Engineer: The most distinctive residue of this site is a leucine on an exposed loop of the target, a nonpolar foothold with charged residues not far away. The target is a HicB-domain antitoxin protein from Sutterella, and the binder is a nanobody. What do we start from?

Target sequence: MFAYRVGFPGWKIAARLGLPLKIRVFVVYDEESKMLVAECNDFQPYLGIVTEGETFEELQKKVEECCELAMEEAFKTATINQSIRPNMTLVAALP

Starting nanobody: EVQLVESGGGVVQPGGSLRLSCVASRITDDLSQMAWYRQTPGNQRDWLATIPRSGRTNYADSVKGRFTVSRDNAKNTVYLQMNSLRPEDTALYYCRDFYHGYWGQGTLVTVSS

Analyst: Numbering runs sequentially along each chain, so it isn't a standard antibody scheme. The leucine is the target's L47, and in the starting model the binder's W47 (framework) and F98 (CDR3) both pack on it. CDR2 runs along the target strand that holds V50, T51 and E52, and the binder's R56 forms a salt bridge with the target's D30. Everything here, structures and outcomes alike, is computed: we report predicted shifts in binding, and none has been measured.

Engineer: The first change is P to H at position 52, in CDR2. What does P52 do in the reference?

Analyst: It packs on the target's V50, a nonpolar contact on the strand. The design underperforms in silico. The model gives no reliable placement for H52, so its contacts are unknown. One possible reason is size, since H is bulkier than P. The reference stays as it was.

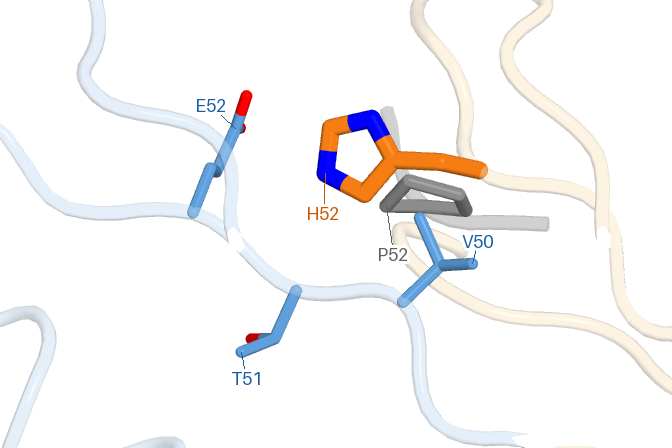
P to H at position 52, with the old side chain in gray, the new one in orange and the target's V50, T51 and E52 in blue. These views use one predicted model apiece and draw its polar contacts as dashes; the text counts only contacts that most of the models share.

Engineer: Now two CDR2 changes together: T to I at position 50 and S to N at position 54.

Analyst: T50 packs on the target's V50, and its side chain hydrogen-bonds to the backbone of G48. S54 hydrogen-bonds to E52 through both its backbone and its side chain. The pair is strongly disfavored by the calculation, and the reference is kept. Neither new residue is placed with confidence. I50 has no side-chain hydrogen-bonding group, which may contribute, but the result can't be divided between the two changes.

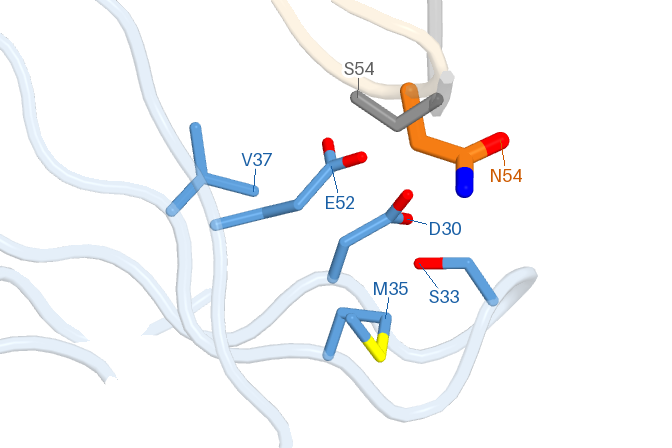
S to N at position 54, shown with the target's D30, S33, M35, V37 and E52.

Engineer: What about N to S at position 58, also in CDR2?

Analyst: N58 is busy. Its side chain hydrogen-bonds to the target's N41 and Q44 and to the backbone of I49, and it packs on G48 and V50. Predicted affinity decreases with S, so this change isn't carried forward. The pose of S58 is uncertain, but S is shorter than N and probably can't cover the same set of contacts.

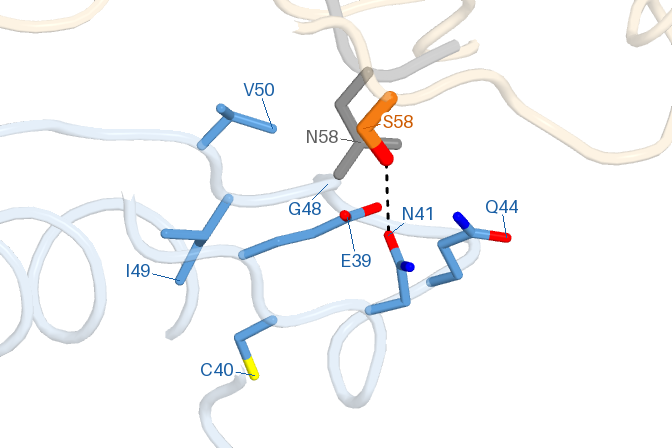
N to S at position 58, shown with the target's E39, C40, N41, Q44, G48, I49 and V50.

Engineer: Position 54 again, this time alone: S to R. The old S54 hydrogen-bonds to the acidic E52. Does a positive charge help there?

Analyst: The predicted effect is negative, and S54 remains in the reference. The model doesn't settle on a position for R54, so the contacts don't explain the result. Opposite charge near E52 is evidently not enough by itself to make this change favorable in the calculation.

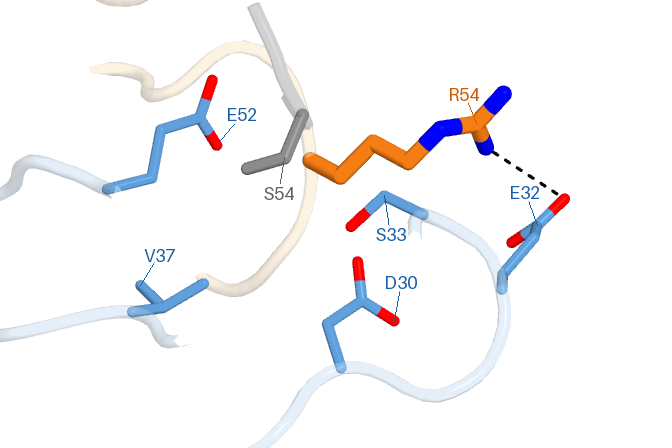
S to R at position 54, shown with the target's D30, E32, S33, V37 and E52.

Engineer: Next, Y to R at position 99 in CDR3. What is Y99 touching?

Analyst: Very little, only a glancing contact with the target's E65. Even so, the design outperforms the reference in silico and replaces it, so R99 is carried forward. R99 makes no lasting contact of its own. Elsewhere, the binder's Y37 gains a hydrogen bond to the backbone of the target's Y46, while N58 loses its bond to the target's Q44. These shifts don't clearly account for the gain. A positive charge in a region with acidic residues such as E65 may help at longer range, but that is only an inference.

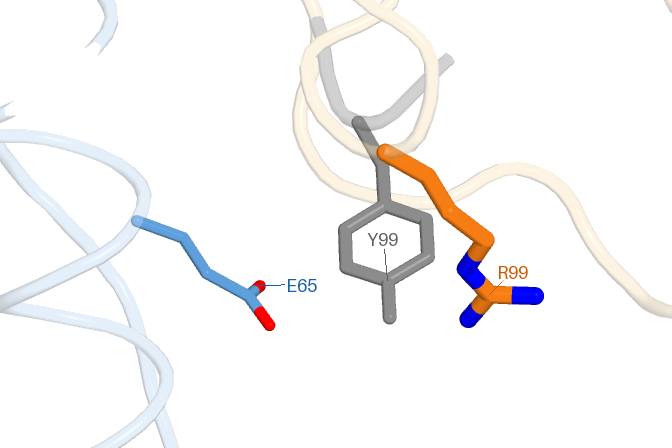
Y to R at position 99, shown with the target's E65.

Engineer: With R99 in place, two changes come together: P to G at position 52 and F to Y at position 98.

Analyst: In the new reference, P52 packs on the target's V50 and E52, and F98 packs on L47, C66 and L69. The design comes out level with the reference, which therefore stays. G52 hardly meets V50 or E52. Y98 still packs on L47 and L69 but no longer on C66. Y keeps an aromatic ring, which may be why the nonpolar contact largely survives. A loss at one position could still be hidden by a gain at the other.

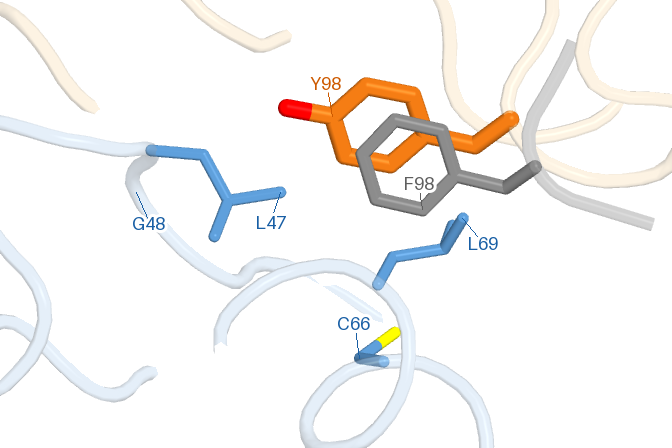
F to Y at position 98, shown with the target's L47, G48, C66 and L69.

Engineer: Another pair: S to E at position 32 in CDR1, and P to T at position 52.

Analyst: S32 has no steady contact with the target, while P52 packs on V50 and E52. This design is computed to be far more favorable, and both changes enter the reference. E32 forms a salt bridge with the target's K62. T52 packs on V50, T51 and E52 and hydrogen-bonds to E52. The likely reason is the added charge pairing and polar contact, though the pair doesn't show how much each change contributes. The gain comes despite the loss of a salt bridge between the binder's R45 and the target's E73.

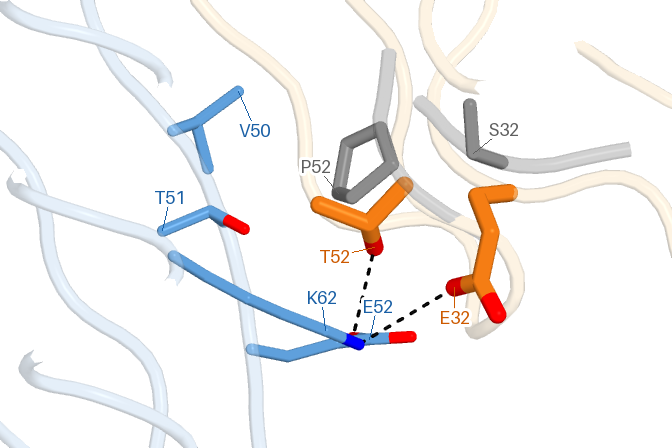
P to T at position 52 and S to E at position 32, shown with the target's V50, T51, E52 and K62.

Engineer: Now R to T at position 56 and T to D at position 57, neighbors in CDR2.

Analyst: R56 holds the salt bridge with the target's D30 and packs on V37. T57 only grazes V50. The calculation disfavors the pair, so neither change is kept. T56 packs on V37 and V50 but has no charge to pair with D30, a plausible part of the loss. D57 also only brushes V50, and its own share can't be separated out.

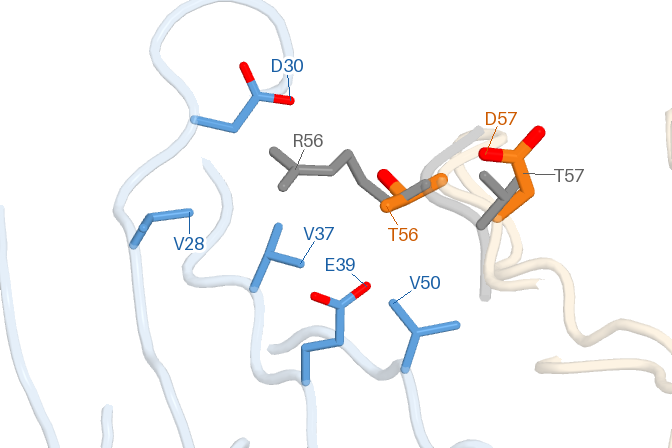
R to T at position 56 and T to D at position 57, shown with the target's V28, D30, V37, E39 and V50.

Engineer: Position 56 again, with a different partner: S to Q at position 54 and R to Y at position 56.

Analyst: That gives up the R56 salt bridge with D30 and the S54 side-chain hydrogen bond to E52. Still, predicted affinity increases, and Q54 and Y56 both join the reference. Y56 hydrogen-bonds to the target's D30 and S33 and packs on D30 and V37. Q54 packs on M35 and E52 and keeps the backbone hydrogen bond to E52. An aromatic residue with a polar group may suit this mixed patch, but the two changes are not separated here.

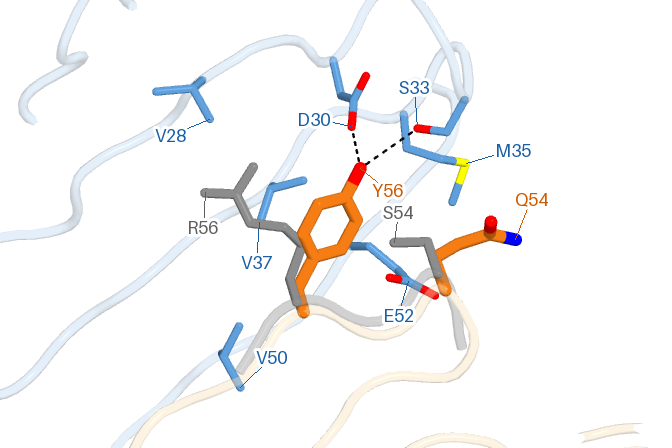
R to Y at position 56 and S to Q at position 54, shown with the target's V28, D30, S33, M35, V37, V50 and E52.

Engineer: Two more in CDR2: T to P at position 50 and T to S at position 52.

Analyst: In the current reference T50 packs on the target's V50, while T52 packs on V50, T51 and E52 and hydrogen-bonds to E52. Together the changes are computed to be far less favorable, and the reference holds. P50 packs on G48 and V50. S52 keeps its hydrogen bond to E52 but loses the packing, perhaps because it lacks T's methyl group. The binder's Y37 also loses its contacts with the target's E73. Which change does more harm is unresolved.

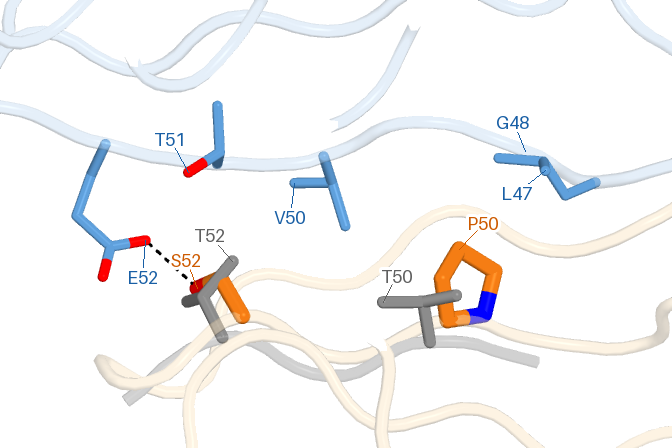
T to S at position 52 and T to P at position 50, shown with the target's L47, G48, V50, T51 and E52.

Engineer: And T to R at position 50 together with N to L at position 58?

Analyst: T50 packs on V50. N58 hydrogen-bonds to the target's N41 and the backbone of I49, and packs on G48 and V50. The predicted effect is strongly negative, and both changes are dropped. R50 does reach the backbone of G48 with a hydrogen bond and still packs on V50. L58 packs broadly, on E39, N41, G48, I49 and V50, but can't hydrogen-bond through its side chain. That lost polarity is a likely contributor, though R50 may share the blame.

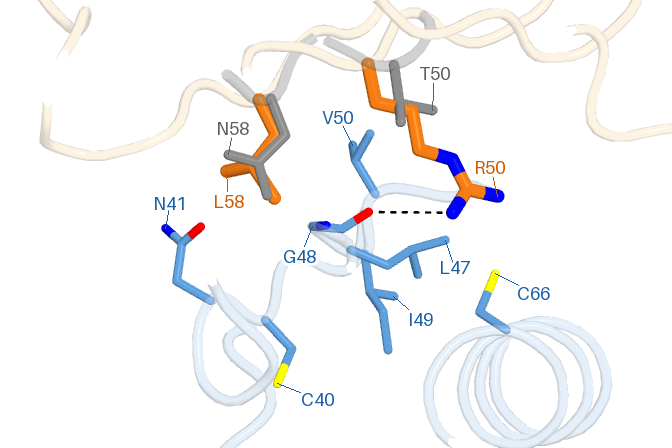
N to L at position 58 and T to R at position 50, shown with the target's C40, N41, L47, G48, I49, V50 and C66.

Engineer: N to S at position 58 returns, now on the improved reference. N58 has the same contacts you just described. Does the new background matter?

Analyst: Not to the direction: the design again underperforms in silico, and N58 stays. This time the pose is clear. S58 packs only on V50, without the hydrogen bonds to N41 and I49. The shorter side chain again offers a reasonable explanation.

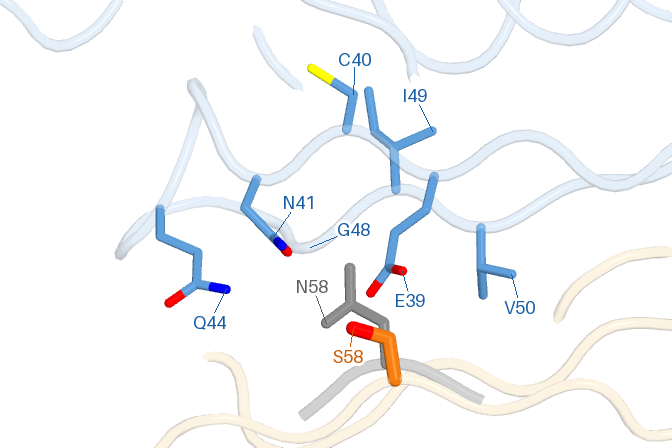
N to S at position 58 on the improved reference, shown with the target's E39, C40, N41, Q44, G48, I49 and V50.

Engineer: Then R to N at position 53 with T to S at position 57, both in CDR2.

Analyst: R53 contributes a backbone hydrogen bond to the target's E52, and T57 lightly touches E39 and V50. The calculation sees no real difference, so the reference is unchanged. N53 has only slight contact with E52, and S57 with V50. Small contacts at the start may explain the small effect, although opposing effects could also cancel.

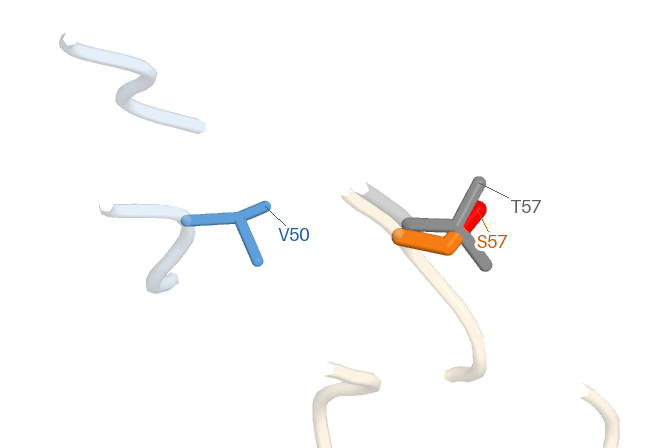
T to S at position 57, shown with the target's V50.

Engineer: Y to D at position 56, on its own?

Analyst: Y56 hydrogen-bonds to the target's D30 and S33 and packs on D30 and V37. The change is computed to be unfavorable, and Y56 is retained. D56 still packs on V37, but it loses the hydrogen bonds and sits close to E52, which has the same charge. Repulsion between acids is the likely reason.

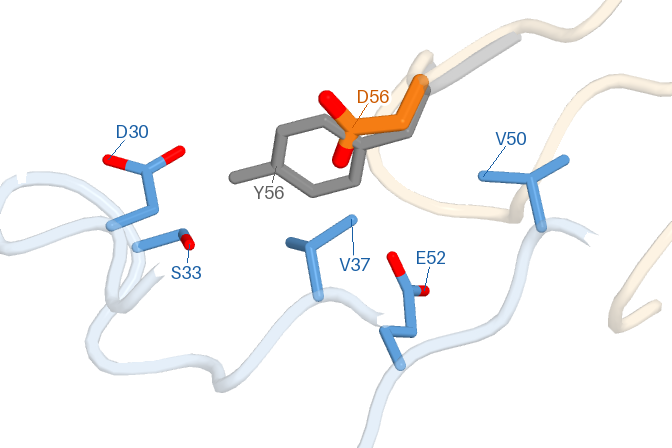
Y to D at position 56, shown with the target's D30, S33, V37, V50 and E52.

Engineer: F to M at position 98, in CDR3?

Analyst: F98 packs on the target's L47 and L69. Predicted affinity is essentially unchanged, and F98 stays. M98 packs on L47 but not L69. Both side chains are large and nonpolar, which may be why the swap is tolerated.

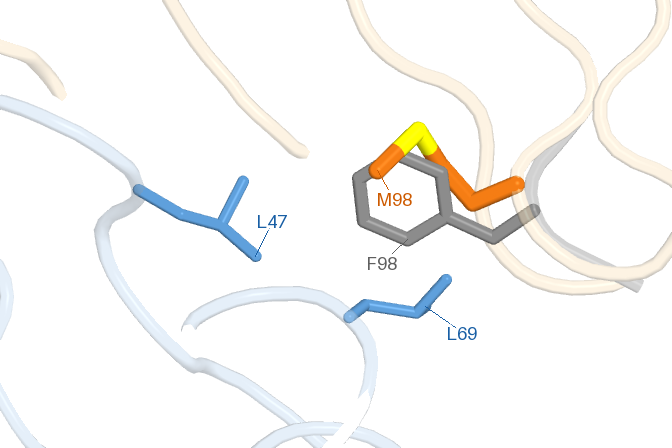
F to M at position 98, shown with the target's L47 and L69.

Engineer: And T to S at position 50 with T to V at position 57?

Analyst: T50 packs on V50, and T57 only skims E39 and V50. The design performs on par with the reference and doesn't replace it. S50 hydrogen-bonds to the backbone of G48, and V57 makes slight contact with E39. S is small and polar like T, which may explain why position 50 accepts it.

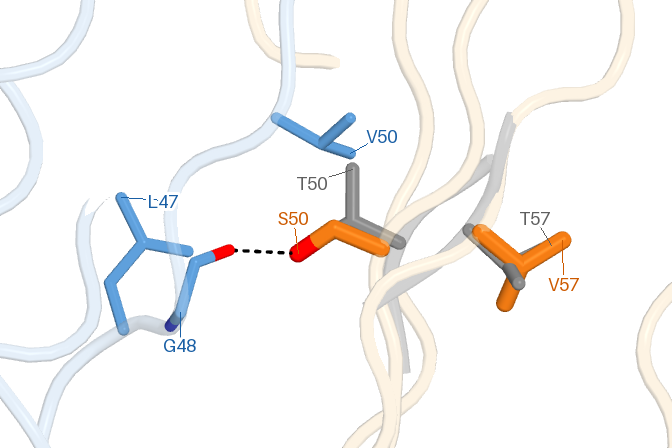
T to S at position 50 and T to V at position 57, shown with the target's L47, G48 and V50.

Engineer: So which design finishes as the overall best?

Analyst: The one carrying E32, T52, Q54, Y56 and R99, which is computed to be far more favorable than the start.

Best design: EVQLVESGGGVVQPGGSLRLSCVASRITDDLEQMAWYRQTPGNQRDWLATITRQGYTNYADSVKGRFTVSRDNAKNTVYLQMNSLRPEDTALYYCRDFRHGYWGQGTLVTVSS

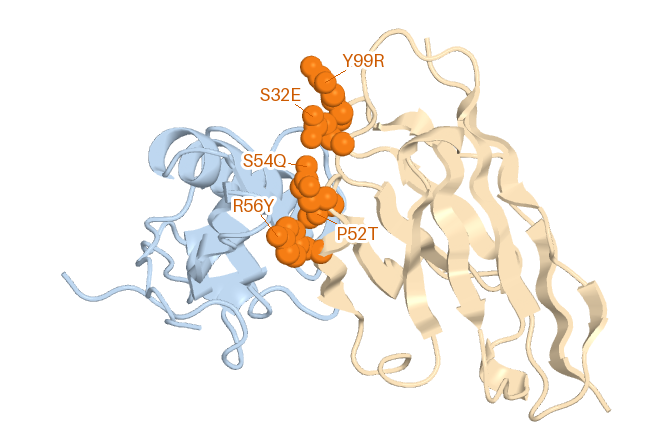
The whole final complex, with the target in pale blue, the binder in pale orange and the side chains that differ from the start as orange spheres.

Engineer: What does this target want from a binder?

Analyst: The predictions favor a polar CDR2 fitted closely to the strand around V50 and E52. Position 58 wants N: S is disfavored in both backgrounds, and L fares badly alongside R50. Position 50 seems to want a small polar residue. S is tolerated in a pair, while I, P and R all appear in strongly disfavored pairs. At position 52, T arrives with a large gain shared with E32, whereas H alone is unfavorable.

Position 56 favors Y, which meets both D30 and V37, although its gain is shared with Q54. An acid there is best avoided, since D alone is disfavored. At position 54, Q works beside Y56, while R does poorly in the earlier background.

Around L47 and L69, position 98 needs a large, mostly nonpolar side chain, and F, M and perhaps Y all serve. Acid placement matters too: E32 can pair with K62, but negative charge near D30 and E52 is a risk. R99 is favored on its own, for reasons the contacts leave open. Positions 53 and 57 look more forgiving, though D57 appears in a disfavored pair. Whether any of these designs really binds remains unknown.